# Antibody variants against a glyoxalase-like domain-containing protein

The target was a glyoxalase-like domain-containing protein from Actinomycetes: MALRPAQVNIKALDAPAVGRFWAEALGWHAYSPGVTTYVGPAGGLVWPDPVAVCIDVVPVPEPKAEAKNRVHLDLATTSAAHQAELVAQLKTLGATPADVGQGEVPWTVLTDPEGHEFCVCALS

The starting antibody Fv, numbered sequentially along each chain (H: heavy, L: light, target residues unprefixed): VH: QVQLVQSGAEVKKPGASVKVSCKAFGYTSTRYYIHWVRQAPGQGLEWVGWIYFRDGNTNYAQKFQGRVTMTRDTSISTAYMELSRLRSDDTAVYYCAREEDNAWSNGRLEYWGQGTMVTVSS VL: DIQMTQSPSSVSASVGDRVTIACRASQSIGGEVNWYQQRPGKAPQLLIYATSRLQSGVPSRFSGSGSGTDFTLTINSLQPEDFATYYCQQYYESPSTFGGGTKLEIK

Modelled complex:
């Protein structure tokens, strides 16, 4: 039986706040019992049901380092217009445009509220 | 399989304190919450608070702020709840219950202790 | 805090009956409800989690459903061991809260 990806682990100083950002961005819910914030589709995660790879936001005492992350999320949209719309929404939620040396590309590089890089792109 | 075993019944006078223990058997991880839930005779369940077993962080219901202290000892897998300045309306069965700290917990209190009767009478 | 209101507060039924217990949240909570059974003199035991999932070892005569504000626990073909008090619990937000309970009594 092969491994199954289940969660992406994101470190944050303020795990509930970063969790709310991702929940609002994805149309999901953030459950914050006290330590880790669990972000996934509304109605909760139920093992072993096949669901999207979800997000765990784990509190840490140190901020993100200046170096760009070796791993980040790529988020898909359905068109360039949809990408522009969702990028605008992400900025109202606290995302910031990022320059990681990508130059002129058709996708948008953003950071979450604590500086973690991710991409928004149109897939057809 | 996880089991939670609580300390025995207590009889206390008003104004005293009580300390109830909850020992976990069967699983060695510390990534869990121990919730304390009480039930007065003939009444429903009332949440008192939780302690996160790994780091000792606590969260108390506002009603109990200033009167409850939750602690734990990781070397013996035991959580404690101490309630001070006892009143007759603190008479209840006090349960510990365990919530796993993972994405699949769904807030569920999967394992419960047997309960500890605390009687406060003059 | 989210209030969970259970109804009825008690119900009398016979072995073999079907019983439905309701739980209503004071605000929409999606599907984030757990159910517990408490037999007389015993600790509560988890019955159902995430609205409709049976805990390991729970008989299939128990089922849960609902969304938003309205949730139900159904017991098909009651057995003698099912006479107990049942509690719902929301975990949508902290603090997690319980309903007031429904006592199921033998007729």
């Amino acid at each position: 039986m092969a491994l199954r990806p289940a969660q992406v682990n994101i470190k944050a100083l303020d795990a509930p706040a970063v969790g709310r950002f991702w929940a609002e961005a994805l149309g999901w819910h953030a459950y914050s019992p006290g330590v880790t914030t669990y972000v996934g589709p509304a109605g909760g995660l139920v093992w072993p049901d096949p669901v999207a790879v979800c997000i765990d936001v784990v509190p840490v005492p140190e901020p993100k380092a200046e170096a760009k992350n070796r791993v980040h999320l790529d988020l898909a949209t359905t068109s360039a217009a949809h990408q522009a719309e969702l990028v605008a929404q992400l900025k109202t939620l606290g995302a910031t445009p990022a320059d990681v040396g990508q130059g002129e590309v058709p996708w948008t590089v953003l950071t979450d509220p604590e500086g973690h890089e991710f991409c928004v792109c149109a897939l057809s | 399989q996880v089991q939670l075993v609580q300390s025995g019944a207590e009889v206390k006078k008003p104004g005293a304190s009580v300390k109830v223990s909850c020992k976990a058997f069967g699983y060695t991880s510390t990534r869990y919450y121990i919730h304390w839930v009480r039930q007065a005779p003939g009444q429903g369940l009332e949440w008192v608070g939780w302690i996160y077993f790994r780091d000792g962080n606590t969260n108390y219901a506002q009603k109990f702020q200033g009167r409850v202290t939750m602690t734990r000892d990781t070397s013996i897998s035991t959580a404690y709840m101490e309630l001070s300045r006892l009143r007759s309306d603190d008479t209840a069965v006090y349960y510990c219950a365990r919530e796993e700290d993972n994405a699949w917990s769904n807030g569920r209190l999967e394992y419960w202790g047997q309960g500890t009767m605390v009687t406060v009478s003059s | 805090d989210i209030q969970m209101t259970q109804s009825p507060s008690s119900v009398s039924a016979s072995v073999g009956d079907r019983v439905t217990i309701a739980c209503r949240a004071s605000q929409s909570i999606g599907g984030e409800v757990n159910w517990y059974q408490q037999r007389p003199g015993k600790a509560p035991q988890l019955l159902i989690y995430a609205t409709s999932r049976l805990q390991s070892g729970v008989p299939s005569r128990f089922s849960g459903s609902g969304s938003g504000t309205d949730f139900t626990l159904t017991i098909n073909s009651l057995q003698p061991e099912d006479f107990a008090t049942y509690y719902c619990q929301q975990y949508y937000e902290s603090p997690s809260t319980f309903g007031g309970g429904t006592k199921l009594e033998i007729k």

All structures and binding outcomes here were computed, and none rests on an experimental affinity measurement.

Round 1. The substitution was Y to W at position H:33, where the CDR-H1 tyrosine lay against P33, G34 and V35 and hydrogen-bonded to the V35 backbone. The result was a large predicted loss, and the starting design remained the reference. The variant could not be placed reliably on the target; the indole may have been too bulky for this loop.

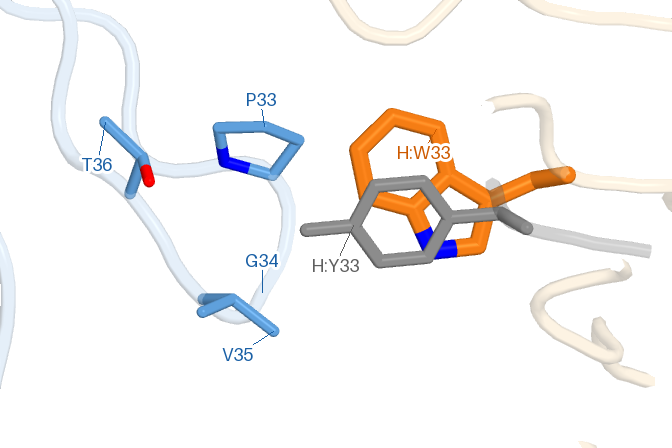
Y to W at H:33, with the old side chain gray, the new one orange and target residues P33, G34, V35 and T36 blue. In every panel, a dashed line is a polar contact in that particular model; some don't hold up in repeat predictions, and the text doesn't count them.

Round 2. R to F at position L:53 replaced a CDR-L2 arginine that touched V46 and formed a salt bridge with D49. Predicted affinity rose, and the variant became the reference. Phenylalanine gave up the salt bridge but kept the V46 contact, suggesting that a broad nonpolar face suited this valine.

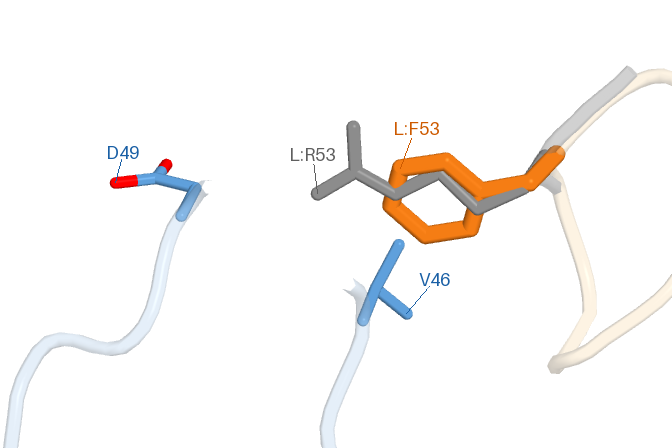
R to F at L:53, beside target V46 and D49.

Round 3. E to N at position L:32 altered a CDR-L1 glutamate that hydrogen-bonded to H29 and rested against H29 and G43. This was predicted to be severely damaging. Asparagine kept the hydrogen bond but lost the packing and the negative charge, which may have strengthened the pairing with the histidine.

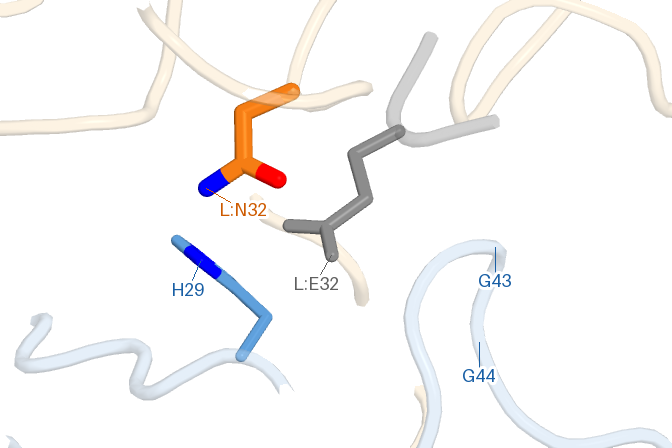
E to N at L:32, with target H29, G43 and G44.

Round 4. F to K at position L:53 removed the ring that lay against V46. The change was computed to be unfavorable, so phenylalanine stayed. Lysine still reached V46, but its thin, flexible chain probably covered the valine less well.

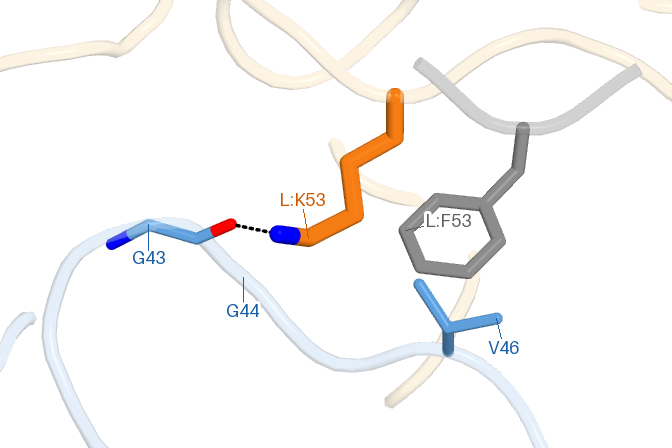
F to K at L:53, near target G43, G44 and V46.

Round 5. E to M at position H:99 replaced a CDR-H3 glutamate that hydrogen-bonded to Y31. A predicted gain made this the new reference. Methionine settled against P33 and the pose shifted: H:W50 met V35, L:E32 met Y31, and L:Y92 formed a backbone-to-backbone hydrogen bond with S32. Meanwhile H:Y33 lost its packing with P33 and V35, and H:Y52 left V35. The benefit may have come from nonpolar contact with the proline, the altered pose, or both.

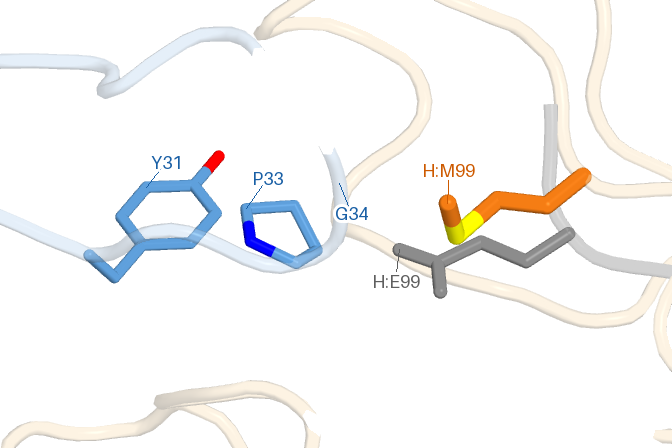
E to M at H:99, with target Y31, P33 and G34.

Round 6. A to P at position H:103 changed a CDR-H3 alanine that touched Y38 and hydrogen-bonded through its backbone to Y31. Predicted affinity fell. Proline kept both interactions and added Q7 and L45; elsewhere H:W104 reached A6 and L:Y91 reached P33, while L:E32 lost its packing with H29. The added contacts evidently did not compensate, perhaps because the proline ring crowded the site or strained the loop.

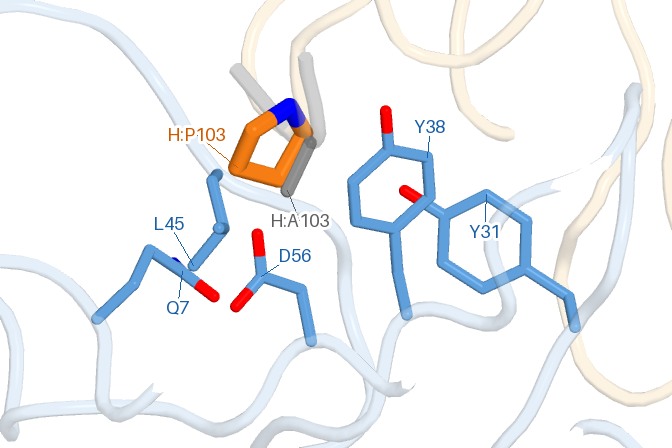
A to P at H:103, among target Q7, Y31, Y38 and L45.

Round 7. A to Y at position H:103 replaced the same alanine beside Y31 and Y38. The outcome was a predicted loss, and alanine was retained. Tyrosine preserved the backbone hydrogen bond and contacted Y31, Y38, V39, G40, L45 and C54. Both larger residues thus touched more of the target yet fared worse, suggesting a space best filled by a small side chain.

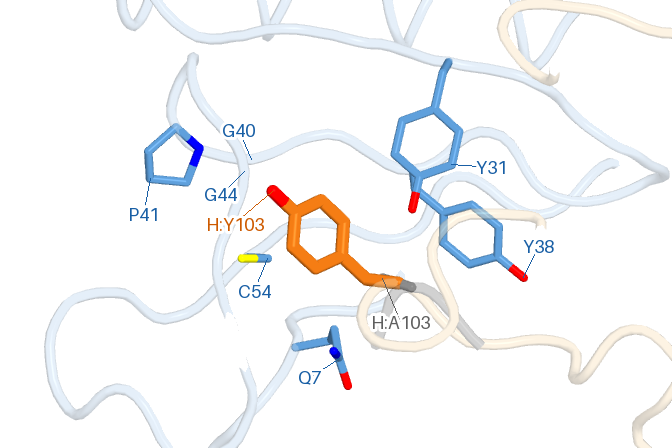
A to Y at H:103, among target Y31, Y38, G40 and C54.

Round 8. E to D at position L:32 shortened the acidic side chain that hydrogen-bonded to H29 and now leaned on H29 and Y31. The substitution was predicted to be tolerated, with no clear change, and the reference kept glutamate. Aspartate reproduced all these contacts. Set beside the similarly sized but neutral asparagine, it implied that charge mattered more than length.

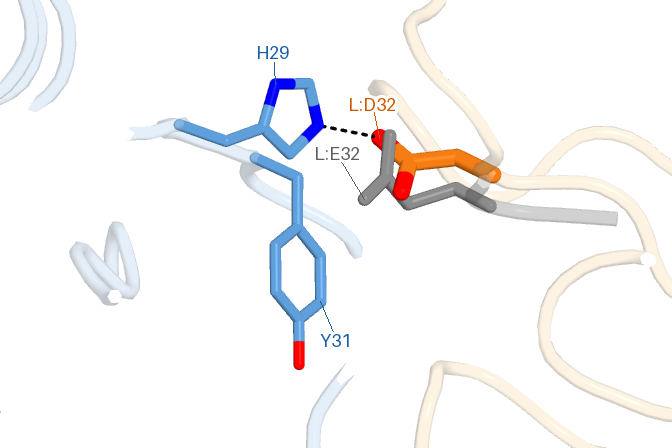
E to D at L:32, beside target H29 and Y31.

Round 9. N to I at position H:106 replaced a CDR-H3 asparagine that hydrogen-bonded to the L45 backbone. Predicted affinity fell sharply. Isoleucine, whose side chain cannot make that bond, lay against Y31, P33 and Y38. H:M99 lost P33, H:W50 lost V35, and the L:E32 hydrogen bond moved from H29 to the G43 backbone. New contacts of H:Y52 with V35 and H:W104 with A6 apparently could not offset the missing bond and the disturbance.

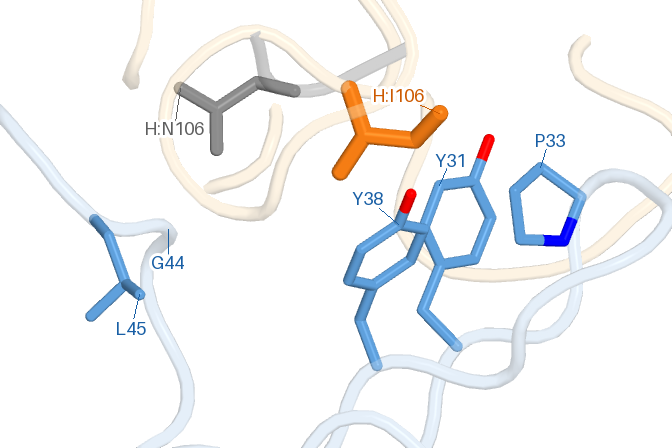
N to I at H:106, with target Y31, P33, Y38 and L45.

Round 10. E to L at position L:93 changed a CDR-L3 glutamate that only grazed S32. It was computed to be strongly unfavorable. Leucine made equally slight contact, and the one other difference was that L:E32 lost its packing with H29. These contacts did not explain so large an effect.

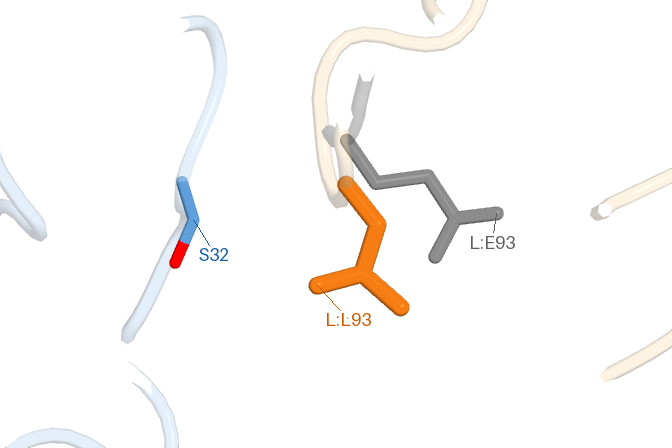
E to L at L:93, near target S32.

Round 11. F to M at position L:53 exchanged the ring on V46 for a flexible nonpolar chain. A predicted loss left the reference unchanged. Methionine also touched V46, so nonpolar character alone seemed insufficient; the flat, rigid shape of phenylalanine probably contributed.

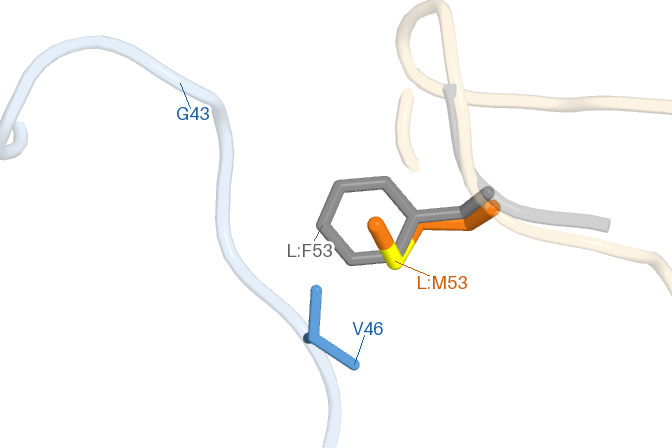
F to M at L:53, with target G43 and V46.

Round 12. N to L at position H:106 replaced the amide bonded to the L45 backbone. This was predicted to be highly damaging. Leucine nestled against L45 and V46, and H:W104 gained A6. Isoleucine and leucine found different nonpolar partners but both gave up the same hydrogen bond, making its loss the likely common cause.

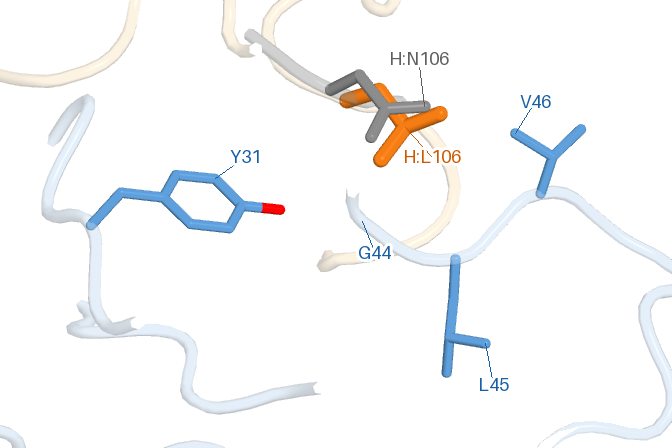
N to L at H:106, beside target Y31, G44, L45 and V46.

Round 13. D to I at position H:101 replaced a CDR-H3 aspartate that hydrogen-bonded to Y38. A large predicted loss followed. No dependable bound arrangement emerged, so the new contacts were unknown, although removing a polar partner of Y38 was a plausible cause.

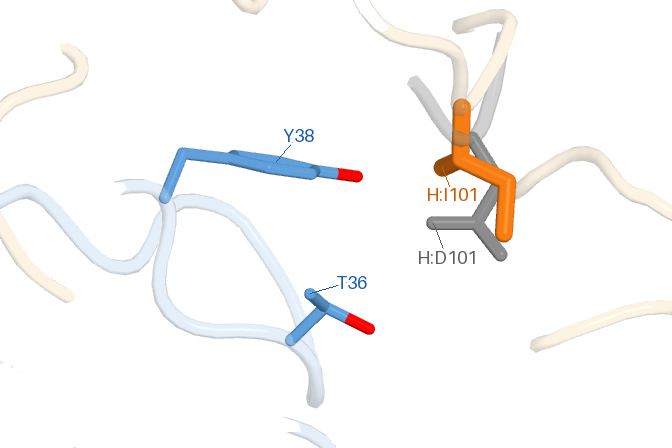
D to I at H:101, overlaid on the reference pose with target T36 and Y38.

Round 14. Y to L at position H:33 changed the tyrosine that by now rested only on G34 while still hydrogen-bonding to the V35 backbone. The substitution was predicted to be advantageous and entered the reference. Leucine kept the G34 contact without the bond. H:Y52 regained V35, H:D101 bonded to T36 and L:Y91 met P33, although L:S94 lost a backbone hydrogen bond with S32. Together with the tryptophan result, this suggested that less bulk let neighboring residues fit the target loop better.

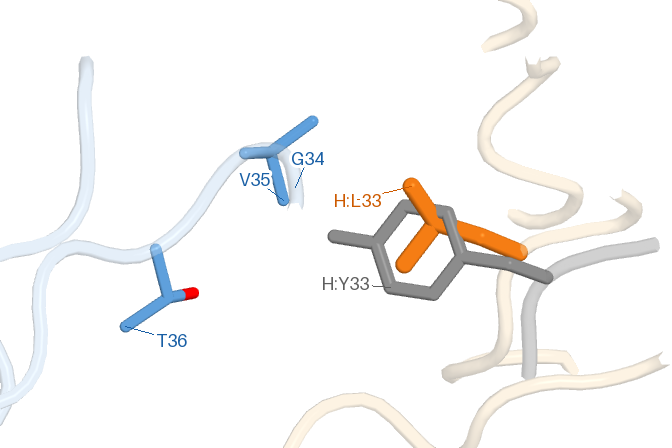
Y to L at H:33, beside target G34, V35 and T36.

Round 15. F to R at position L:53 put the starting residue back in place of the ring on V46. Predicted affinity was essentially unchanged, and phenylalanine was kept. Arginine touched V46 and, instead of pairing with D49, hydrogen-bonded to the G43 and G44 backbones. H:W104 also reached V51, and L:S94 recovered its bond with S32. These interactions may explain why arginine matched phenylalanine here but not in round 2.

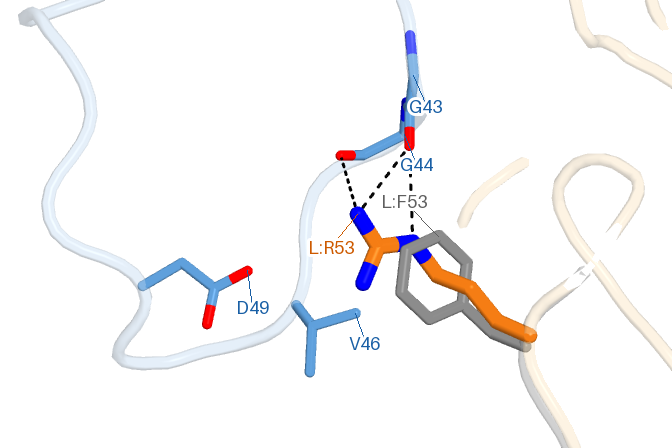
F to R at L:53, with target G43, G44, V46 and D49.

Round 16. D to I at position H:101 was applied to the updated reference, whose aspartate bonded to both T36 and Y38. Predicted affinity again fell steeply, and the bound pose remained uncertain. The same result in two backgrounds supported a need for hydrogen bonding at this position.

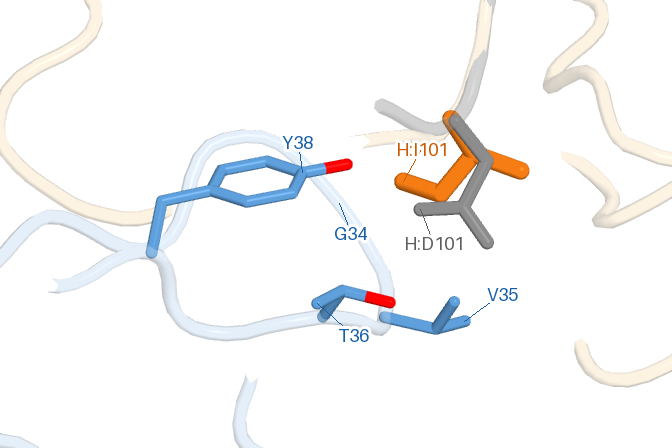
D to I at H:101, overlaid on the reference pose with target G34, V35, T36 and Y38.

Round 17. G to P at position L:30 replaced a CDR-L1 glycine in marginal contact with H29. The change was computed to be unfavorable. Proline pressed against H29, and backbone hydrogen bonds appeared from H:A103 to Y31 and from L:S94 to S32. The contacts did not account for the loss; the loop may have needed the flexibility of glycine.

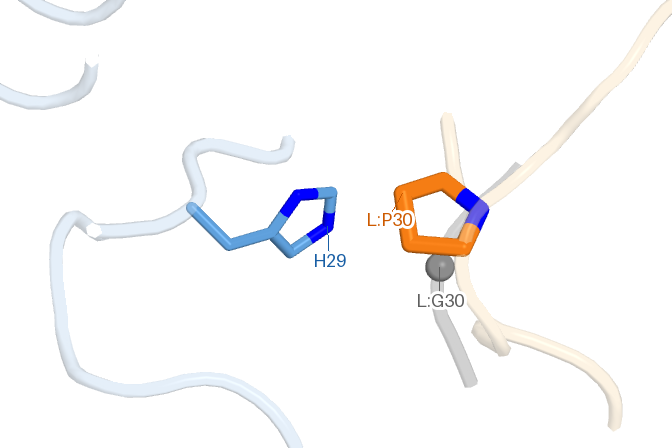
G to P at L:30, beside target H29.

The best design was the reference from round 14, which carried H:L33, H:M99 and L:F53 and showed a large predicted gain over the start: VH: QVQLVQSGAEVKKPGASVKVSCKAFGYTSTRYLIHWVRQAPGQGLEWVGWIYFRDGNTNYAQKFQGRVTMTRDTSISTAYMELSRLRSDDTAVYYCARMEDNAWSNGRLEYWGQGTMVTVSS VL: DIQMTQSPSSVSASVGDRVTIACRASQSIGGEVNWYQQRPGKAPQLLIYATSFLQSGVPSRFSGSGSGTDFTLTINSLQPEDFATYYCQQYYESPSTFGGGTKLEIK

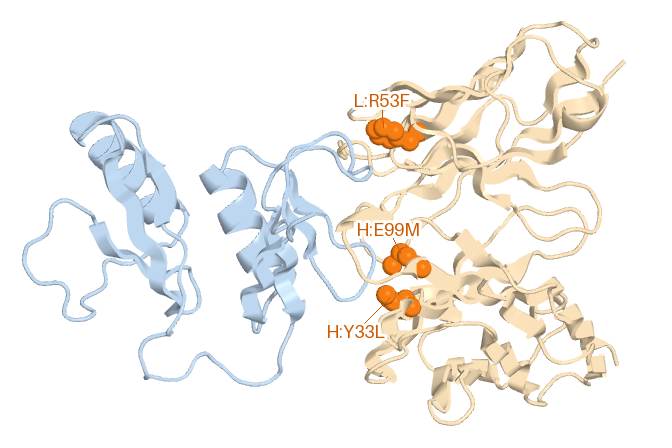
The final complex, with the target pale blue, the binder pale orange and side chains that differ from the start as orange spheres.

Overall, the predictions favored keeping a few polar anchors: aspartate at H:101 for T36 and Y38, asparagine at H:106 for the L45 backbone, and either acidic residue at L:32 for H29. Against P33 and G34 they favored medium-sized nonpolar side chains, methionine at H:99 and leucine at H:33. At L:53, phenylalanine suited V46, and arginine matched it in the final background. Aromatic residues that were never varied supplied much of the remaining modelled interface: H:W104 on L45, V46 and W47, H:W50 and H:Y52 on V35, and L:Y91 and L:Y92 around Y31.

The predictions disfavored nonpolar replacements at H:101 and H:106, a neutral amide at L:32, tryptophan at H:33, and lysine or methionine at L:53. They also favored leaving alanine at H:103, glycine at L:30 and, for unclear reasons, glutamate at L:93. Extra contacts alone were a poor guide to predicted affinity.